A phenylalanine on a helix of the bacterial 50S ribosomal protein L30, our target, lies in a greasy patch beside a strand with free backbone groups. The starting nanobody covers the patch with CDR2 and meets the strand with CDR3.

The target sequence: MPLRLQINAVLQSERFLDKMSKKLLITQTKSGIGYKPKAKKTLIALGLRKMNQTVEQNDTPQIRGMIRVVDYLLKVEEA

The starting binder: DVQLVESGGGLVQPGGSLRLSCAASGRTFSTLAIGWFRQAPGKAREFVVAILGSGIKFDAVSLEGRFTISRDNAKNTVYLQINSLRPEDTAVYYCASLELSRDSYGRLTGDPDYWGQGTLVTVSS

Modelled complex:
Amino acid sequence: MPLRLQINAVLQSERFLDKMSKKLLITQTKSGIGYKPKAKKTLIALGLRKMNQTVEQNDTPQIRGMIRVVDYLLKVEEA
Amino acid sequence: DVQLVESGGGLVQPGGSLRLSCAASGRTFSTLAIGWFRQAPGKAREFVVAILGSGIKFDAVSLEGRFTISRDNAKNTVYLQINSLRPEDTAVYYCASLELSRDSYGRLTGDPDYWGQGTLVTVSS
Repeated sequence: MPLRLQINAVLQSERFLDKMSKKLLITQTKSGIGYKPKAKKTLIALGLRKMNQTVEQNDTPQIRGMIRVVDYLLKVEEA
Repeated sequence: DVQLVESGGGLVQPGGSLRLSCAASGRTFSTLAIGWFRQAPGKAREFVVAILGSGIKFDAVSLEGRFTISRDNAKNTVYLQINSLRPEDTAVYYCASLELSRDSYGRLTGDPDYWGQGTLVTVSS
């Protein structure tokens, strides 16, 4: 079985989704290319470096503040 | 742009334990997801366990909890503790960064991105 299929089976399982309680799944839905340095630095601080990448983060005021700076580039989901 | 180096492999007897290390450099470690994989002689590489930047862990269903992953963000290192070693655990163990993304159906997917060189674990009596 390809590694991608092995990994995806776990990432899409109920057991994994249960572990994501109180976590944020943040996906970059638009390119950061051509945006101001503040937006670029904020994406990097969130751990995002390219379109369609997803990171998981704790739901904290600090993370929410970073999301607000670049919210037009993101999709945020509560797991 | 991420470099990963495994260490800690060696020869152990059945029932023994080993701790593998995966040292990372070249990117902000605290947001980096790391997975462990293994390849036994003559077999395809398989997923073992992973840890996300937040500390969330997930493993292959068949491992019965013998593999414990952890991270130390101060040392930019991920650890794999292997307990109750069996001859079938003999393999080259690799760490790799994982990139999470969404597919065209909105489902969460993960892909290994950067790989370490591997460290050999041999379990024999």

Nothing here is measured in a lab: every structure and outcome is a computed prediction. Mutations are always in the binder, and each mutant is built from and compared with the incumbent, the best design so far.

Suppose we put glutamate in place of Arg27 and glycine in place of Leu100. Is that a predicted upgrade for binding? No, a downgrade. Arg27 sits near the like-charged target Arg49, while Leu100 rests on target Leu11 and pairs backbones with target Thr54. Glycine may cost more in packing and rigidity than charge reversal repays, but the mutant cannot be placed reliably.

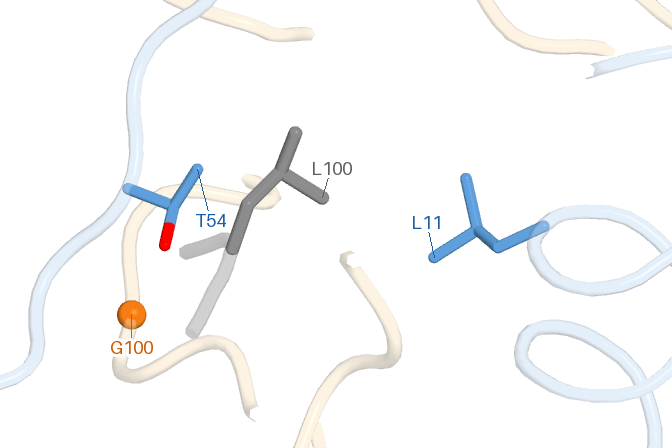
Glycine in place of Leu100, overlaid on the earlier pose near target Leu11 and Thr54, with old side chains gray, new orange and target residues blue. Only one of the repeated predictions is pictured each time, with dashes for its possible hydrogen bonds; only those that persist from model to model count as bonds in the text.

Consider leucine in place of Arg102. Does it raise, lower or preserve predicted binding? It raises it, and leucine stays. Arginine forms a salt bridge with target Glu77 and leans on target Thr27, whereas leucine only grazes them. Binder Ile56 gains contact with target Phe16, but the local contacts do not explain the improvement.

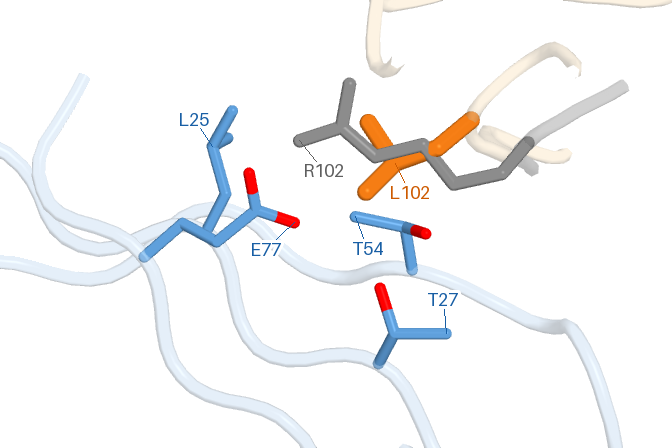
Leucine in place of Arg102, by target Leu25, Thr27, Thr54 and Glu77.

With isoleucine in place of Phe58 and threonine in place of Asp103, is the modelled binder stronger or weaker? Far weaker. Phe58 lies against target Val10, Leu11 and Phe16, and Asp103 skims target Gln12. No dependable arrangement emerges for the mutant, and neither mutation can be blamed alone.

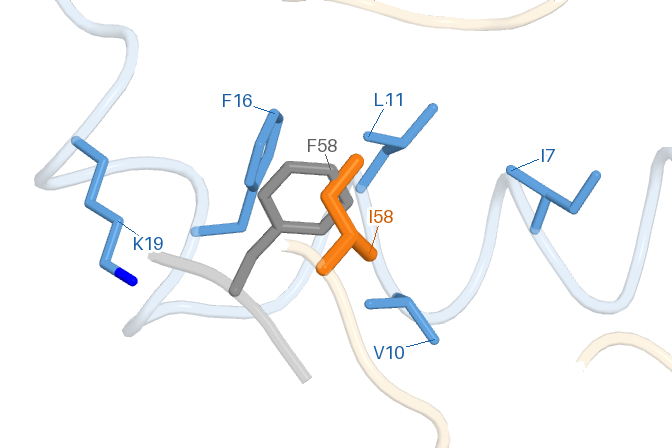
Isoleucine in place of Phe58, near target Val10, Leu11 and Phe16.

Can leucine in place of Ile56, with threonine in place of Ser101, be regarded as beneficial for predicted engagement? Yes, and both are kept. Leu56 retains target Phe16, Lys19 and Met20 but leaves Lys23; position 101 remains peripheral. Binder Ser54 gains a backbone pairing with target Glu56, so perhaps leucine's different branching lets CDR2 settle against the strand.

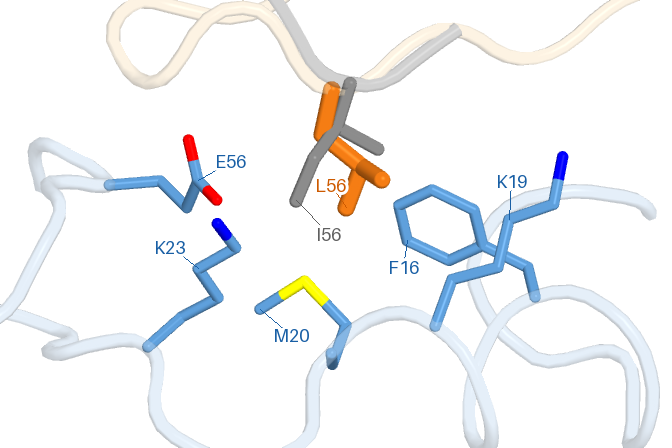
Leucine in place of Ile56, among target Phe16, Lys19 and Met20.

Could asparagine in place of Gly53 and threonine in place of Glu99 cost the binder some grip? No, the predicted grip tightens, giving a new incumbent. Asn53 rests on target Val55, where glycine hardly reaches the strand. Thr99 trades a salt bridge with target Lys50 for contact with target Gln53. Either may improve the fit along this strand.

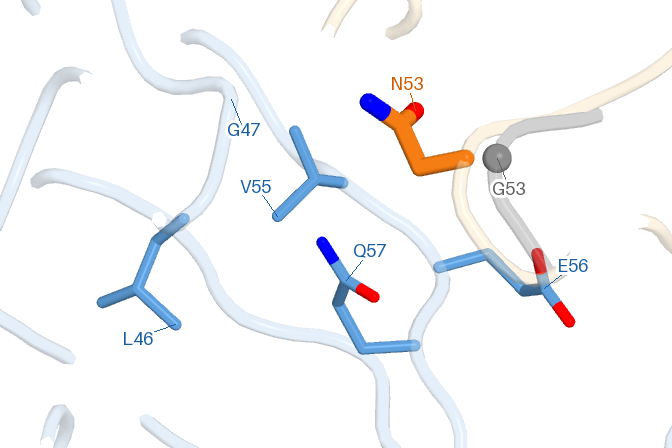
Asparagine in place of Gly53, beside target Val55, Glu56 and Gln57.

Suppose we put tyrosine in place of Thr31. Is an upgrade in binding expected? No, more of a wash, so threonine stays. The ring keeps target Ala45 and exchanges target Gly47 for Ile44, apparently an even trade.

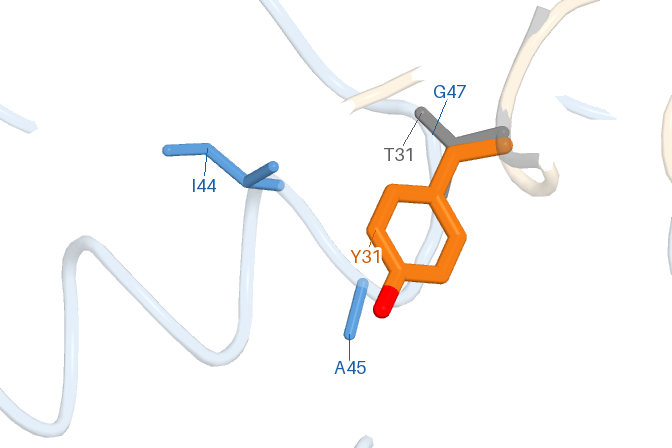
Tyrosine in place of Thr31, near target Ile44, Ala45 and Gly47.

Consider serine in place of Asn53 and phenylalanine in place of Leu56. Does computed binding rise, fall or hold? It falls sharply. Ser53 gives up target Val55, though its backbone bonds to target Glu56. Phe56 touches the same residues as leucine, but binder Lys57 loses its backbone hydrogen bond to target Lys19. The bulkier ring may displace the loop, although serine could also be responsible.

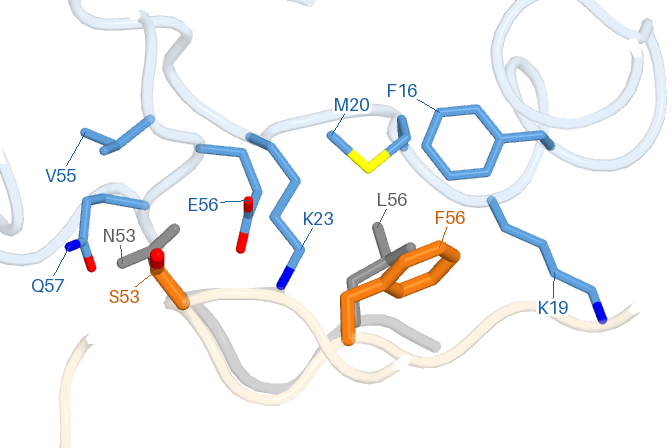
Serine and phenylalanine in place of Asn53 and Leu56, near target Phe16, Lys19 and Val55.

With glutamine in place of Arg107 and methionine in place of Leu108, would you expect a stronger or weaker binder? The prediction is much weaker. Both positions still engage target Gln12, but methionine keeps target Leu25 while losing Leu11 and Phe16. Branched leucine may fill this hydrophobic spot better, or the lost positive charge may matter.

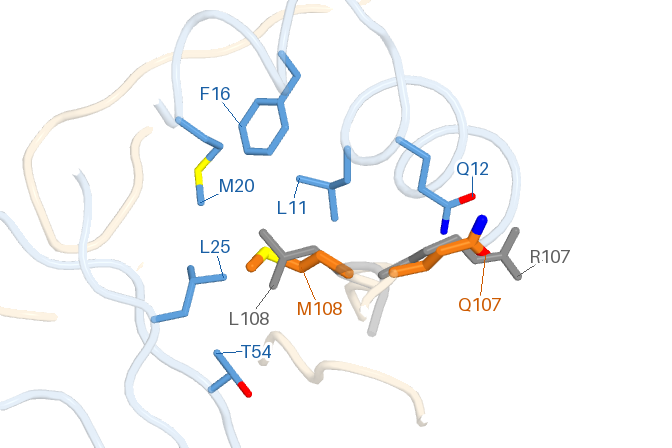
Glutamine and methionine in place of Arg107 and Leu108, near target Leu11, Gln12 and Leu25.

Can asparagine in place of Thr31, with alanine in place of Phe58, count as beneficial for modelled engagement? Yes, and both carry forward. Where threonine only touches the surface, Asn31 hydrogen-bonds to the backbone of target Ile44 and Ala45. Ala58 keeps target Phe16 but relinquishes Val10 and Leu11, and binder Asn53 gains a bond to the backbone of target Glu56. The new bonds may outweigh the lost packing.

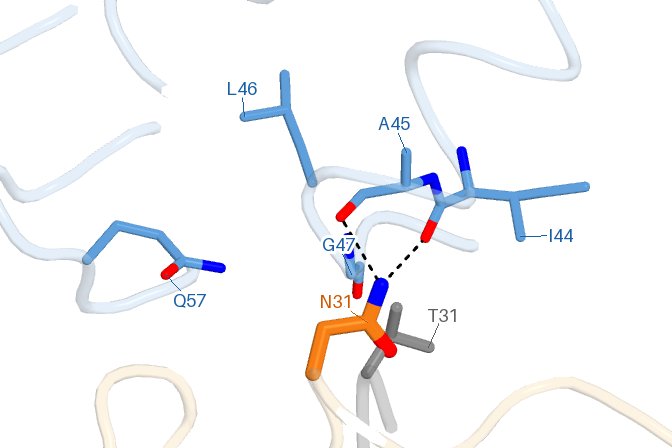
Asparagine in place of Thr31, beside target Ile44, Ala45 and Gly47.

Could serine in place of Leu102 and aspartate in place of Arg107 cost some grip? Yes, the predicted grip loosens greatly. In the incumbent, Leu102 lies on target Thr54 and Arg107 on target Gln12. Short polar replacements might lose both contacts, but the mutant's placement is too uncertain to tell.

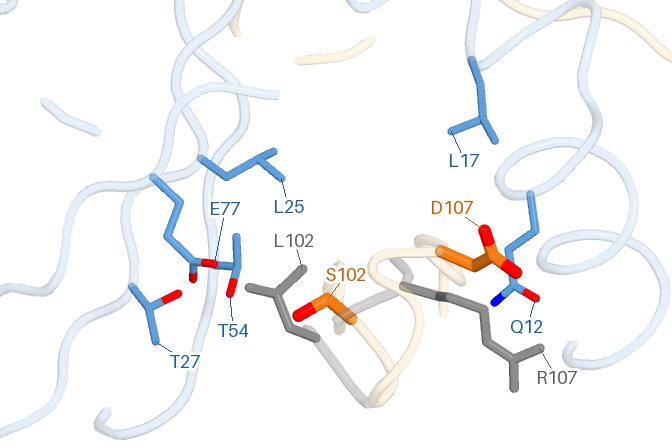
Serine and aspartate in place of Leu102 and Arg107, overlaid on the earlier pose near target Gln12 and Thr54.

Suppose we put aspartate in place of Asn31. Would that upgrade predicted binding? No, it is a downgrade. The bonds to the backbone of target Ile44 and Ala45 vanish, leaving a faint touch on Ala45. An amide can donate hydrogen bonds to backbone carbonyls and a carboxylate cannot, which probably explains the loss.

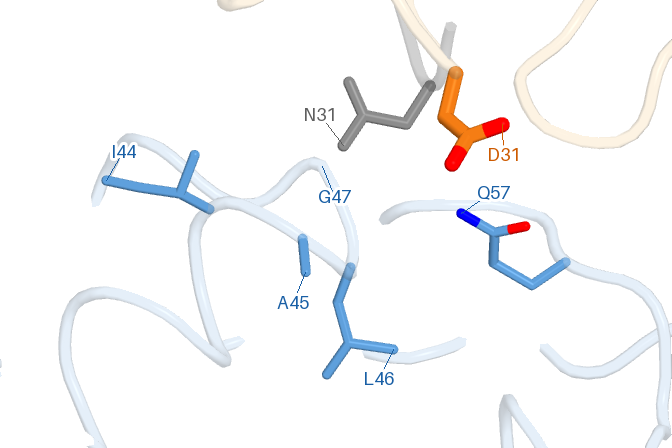
Aspartate in place of Asn31, near target Ile44 and Ala45.

Consider arginine in place of Leu56. Does it raise, lower or preserve modelled binding? It lowers it steeply. Arginine still lies along target Phe16, Lys19 and Met20, and even adds a salt bridge to target Glu56. However, binder Asn53 and Ser54 lose hydrogen bonds to that glutamate, suggesting that the long, charged side chain disturbs the loop's hold on the strand.

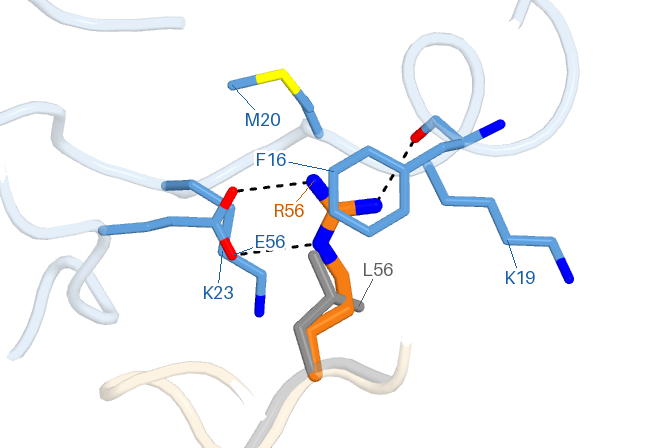
Arginine in place of Leu56, among target Phe16, Lys19, Met20 and Glu56.

With proline in place of Ala33 and isoleucine in place of Leu98, is the predicted binder stronger or weaker? Stronger, and it becomes the incumbent. Before and after, position 33 has no lasting target contact and position 98 only brushes target Ile7. The effect may come through loop shape: binder Asn53 gains packing against target Glu56, and binder Pro112 against target Leu3.

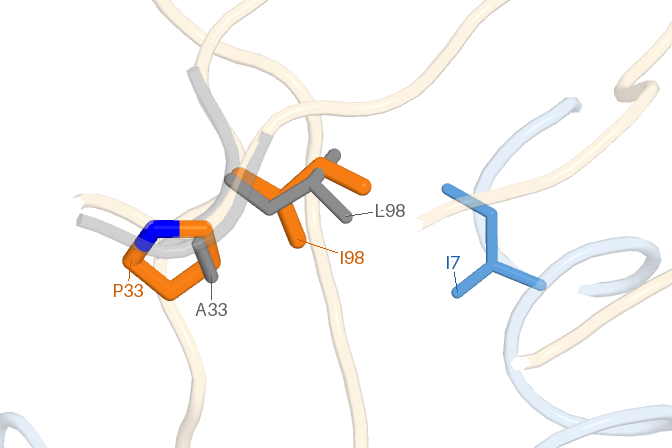
Proline and isoleucine in place of Ala33 and Leu98, with target Ile7.

Can tyrosine in place of Asn53, with glutamine in place of Asp59, be regarded as beneficial for engagement? No, the pair is predicted to be detrimental. Tyrosine leaves target Val55 for Gly47, and binder Ser54 loses its backbone pairing with target Glu56. Neutral Gln59 forfeits a salt bridge to target Arg15, although binder Glu64 picks one up. Either mutation could be at fault.

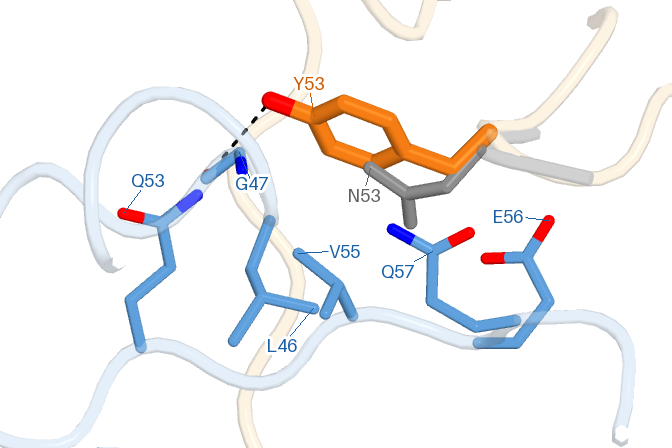
Tyrosine in place of Asn53, near target Gly47, Val55 and Glu56.

Could arginine in place of Asn53 and valine in place of Pro112 loosen the grip? Yes, the computed grip slackens badly. The binder shifts, and position 53 abandons target Val55 and Glu56 for Leu25, Glu77 and Glu78. Valine scarcely reaches target Ile7, where proline covers both it and Leu3. The new contacts apparently cannot replace the old.

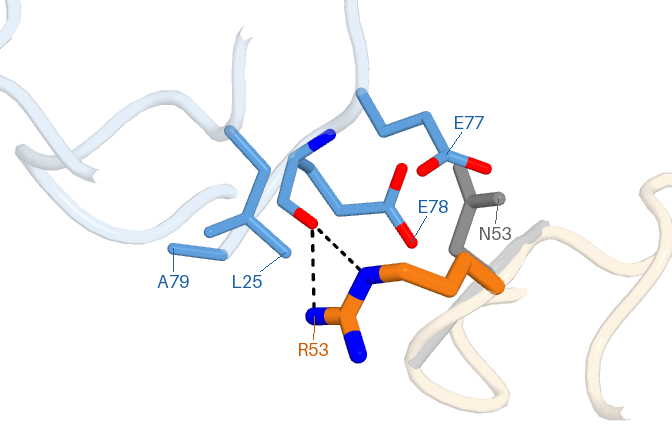
Arginine in place of Asn53, near target Leu25, Glu77 and Glu78, with the old binder overlaid on the new pose.

Suppose we put histidine in place of Arg27 and aspartate in place of Gly110. Is that a predicted upgrade? No, a large downgrade. Position 27 makes no steady contact either way. Gly110 bonds through its backbone to target Asn8, whereas aspartate merely grazes target Arg4, and binder Leu108 loses its bond to target Gln12. This turn may have little room for a side chain.

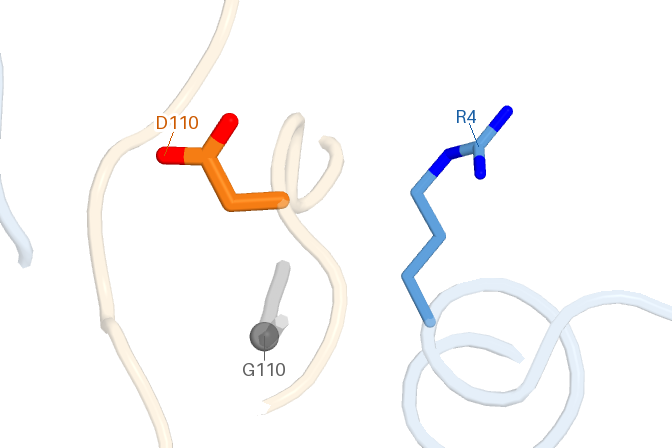
Aspartate in place of Gly110, near target Arg4, with the old binder overlaid on the new pose.

Consider glycine in place of Asn53 and phenylalanine in place of Leu108. Does predicted binding rise, fall or hold? It falls a long way. The binder moves, Phe108 leaves target Leu11 for Met20, Leu24, Arg64 and Val76, and binder positions 53 and 54 lose bonds to target Glu56. Removing an anchor and adding bulk could each encourage the shift.

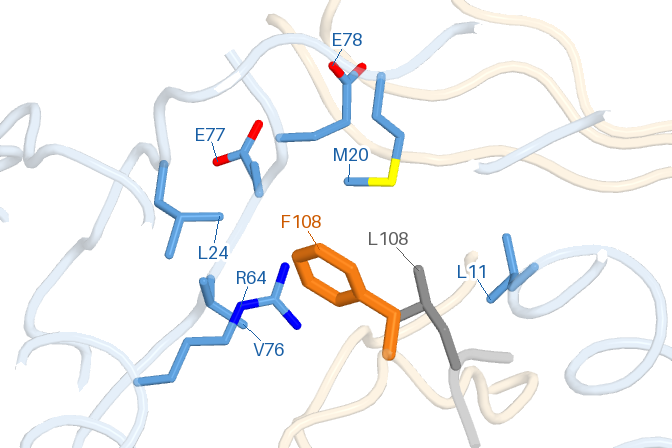
Phenylalanine in place of Leu108, with target Leu11, Met20, Leu24, Arg64 and Val76.

The best design overall carries Asn31, Pro33, Asn53, Leu56, Ala58, Ile98, Thr99, Thr101 and Leu102. It has a confidently modelled interface and is predicted to bind far better than the start.

Its sequence: DVQLVESGGGLVQPGGSLRLSCAASGRTFSNLPIGWFRQAPGKAREFVVAILNSGLKADAVSLEGRFTISRDNAKNTVYLQINSLRPEDTAVYYCASITLTLDSYGRLTGDPDYWGQGTLVTVSS

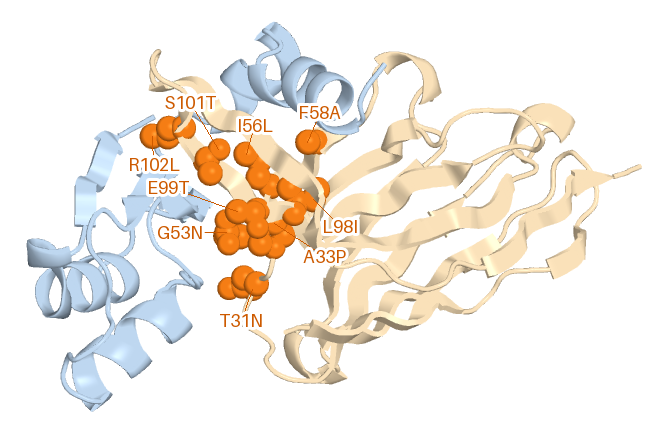
The final complex, with the target pale blue, the binder pale orange and side chains that differ from the start as orange spheres.

What does this target want? The predictions favor a CDR2 that spans helix and strand, with compact polar Asn53 and Ser54 bonding to target Glu56, aliphatic Leu56 against target Phe16, Lys19 and Met20, and acidic Asp59 opposite target Arg15. Alanine suffices at binder position 58, at least alongside Asn31, where an amide is preferred to an acid.

In CDR3, they favor Leu100 pairing backbones with target Thr54, leucine over arginine at 102, Arg107 and Leu108 at target Gln12, and Gly110 at target Asn8. Binder Pro112 and the framework aromatics cover target Leu3 and Ile7.

The predictions discourage arginine at binder position 56, despite its salt bridge, and aspartate at 31. Less certainly, since these mutations come in pairs, they warn against replacing Asn53, Leu100, Arg107, Leu108, Gly110 or Pro112. The recurring thing to avoid is breaking CDR2's hydrogen bonds to the target strand.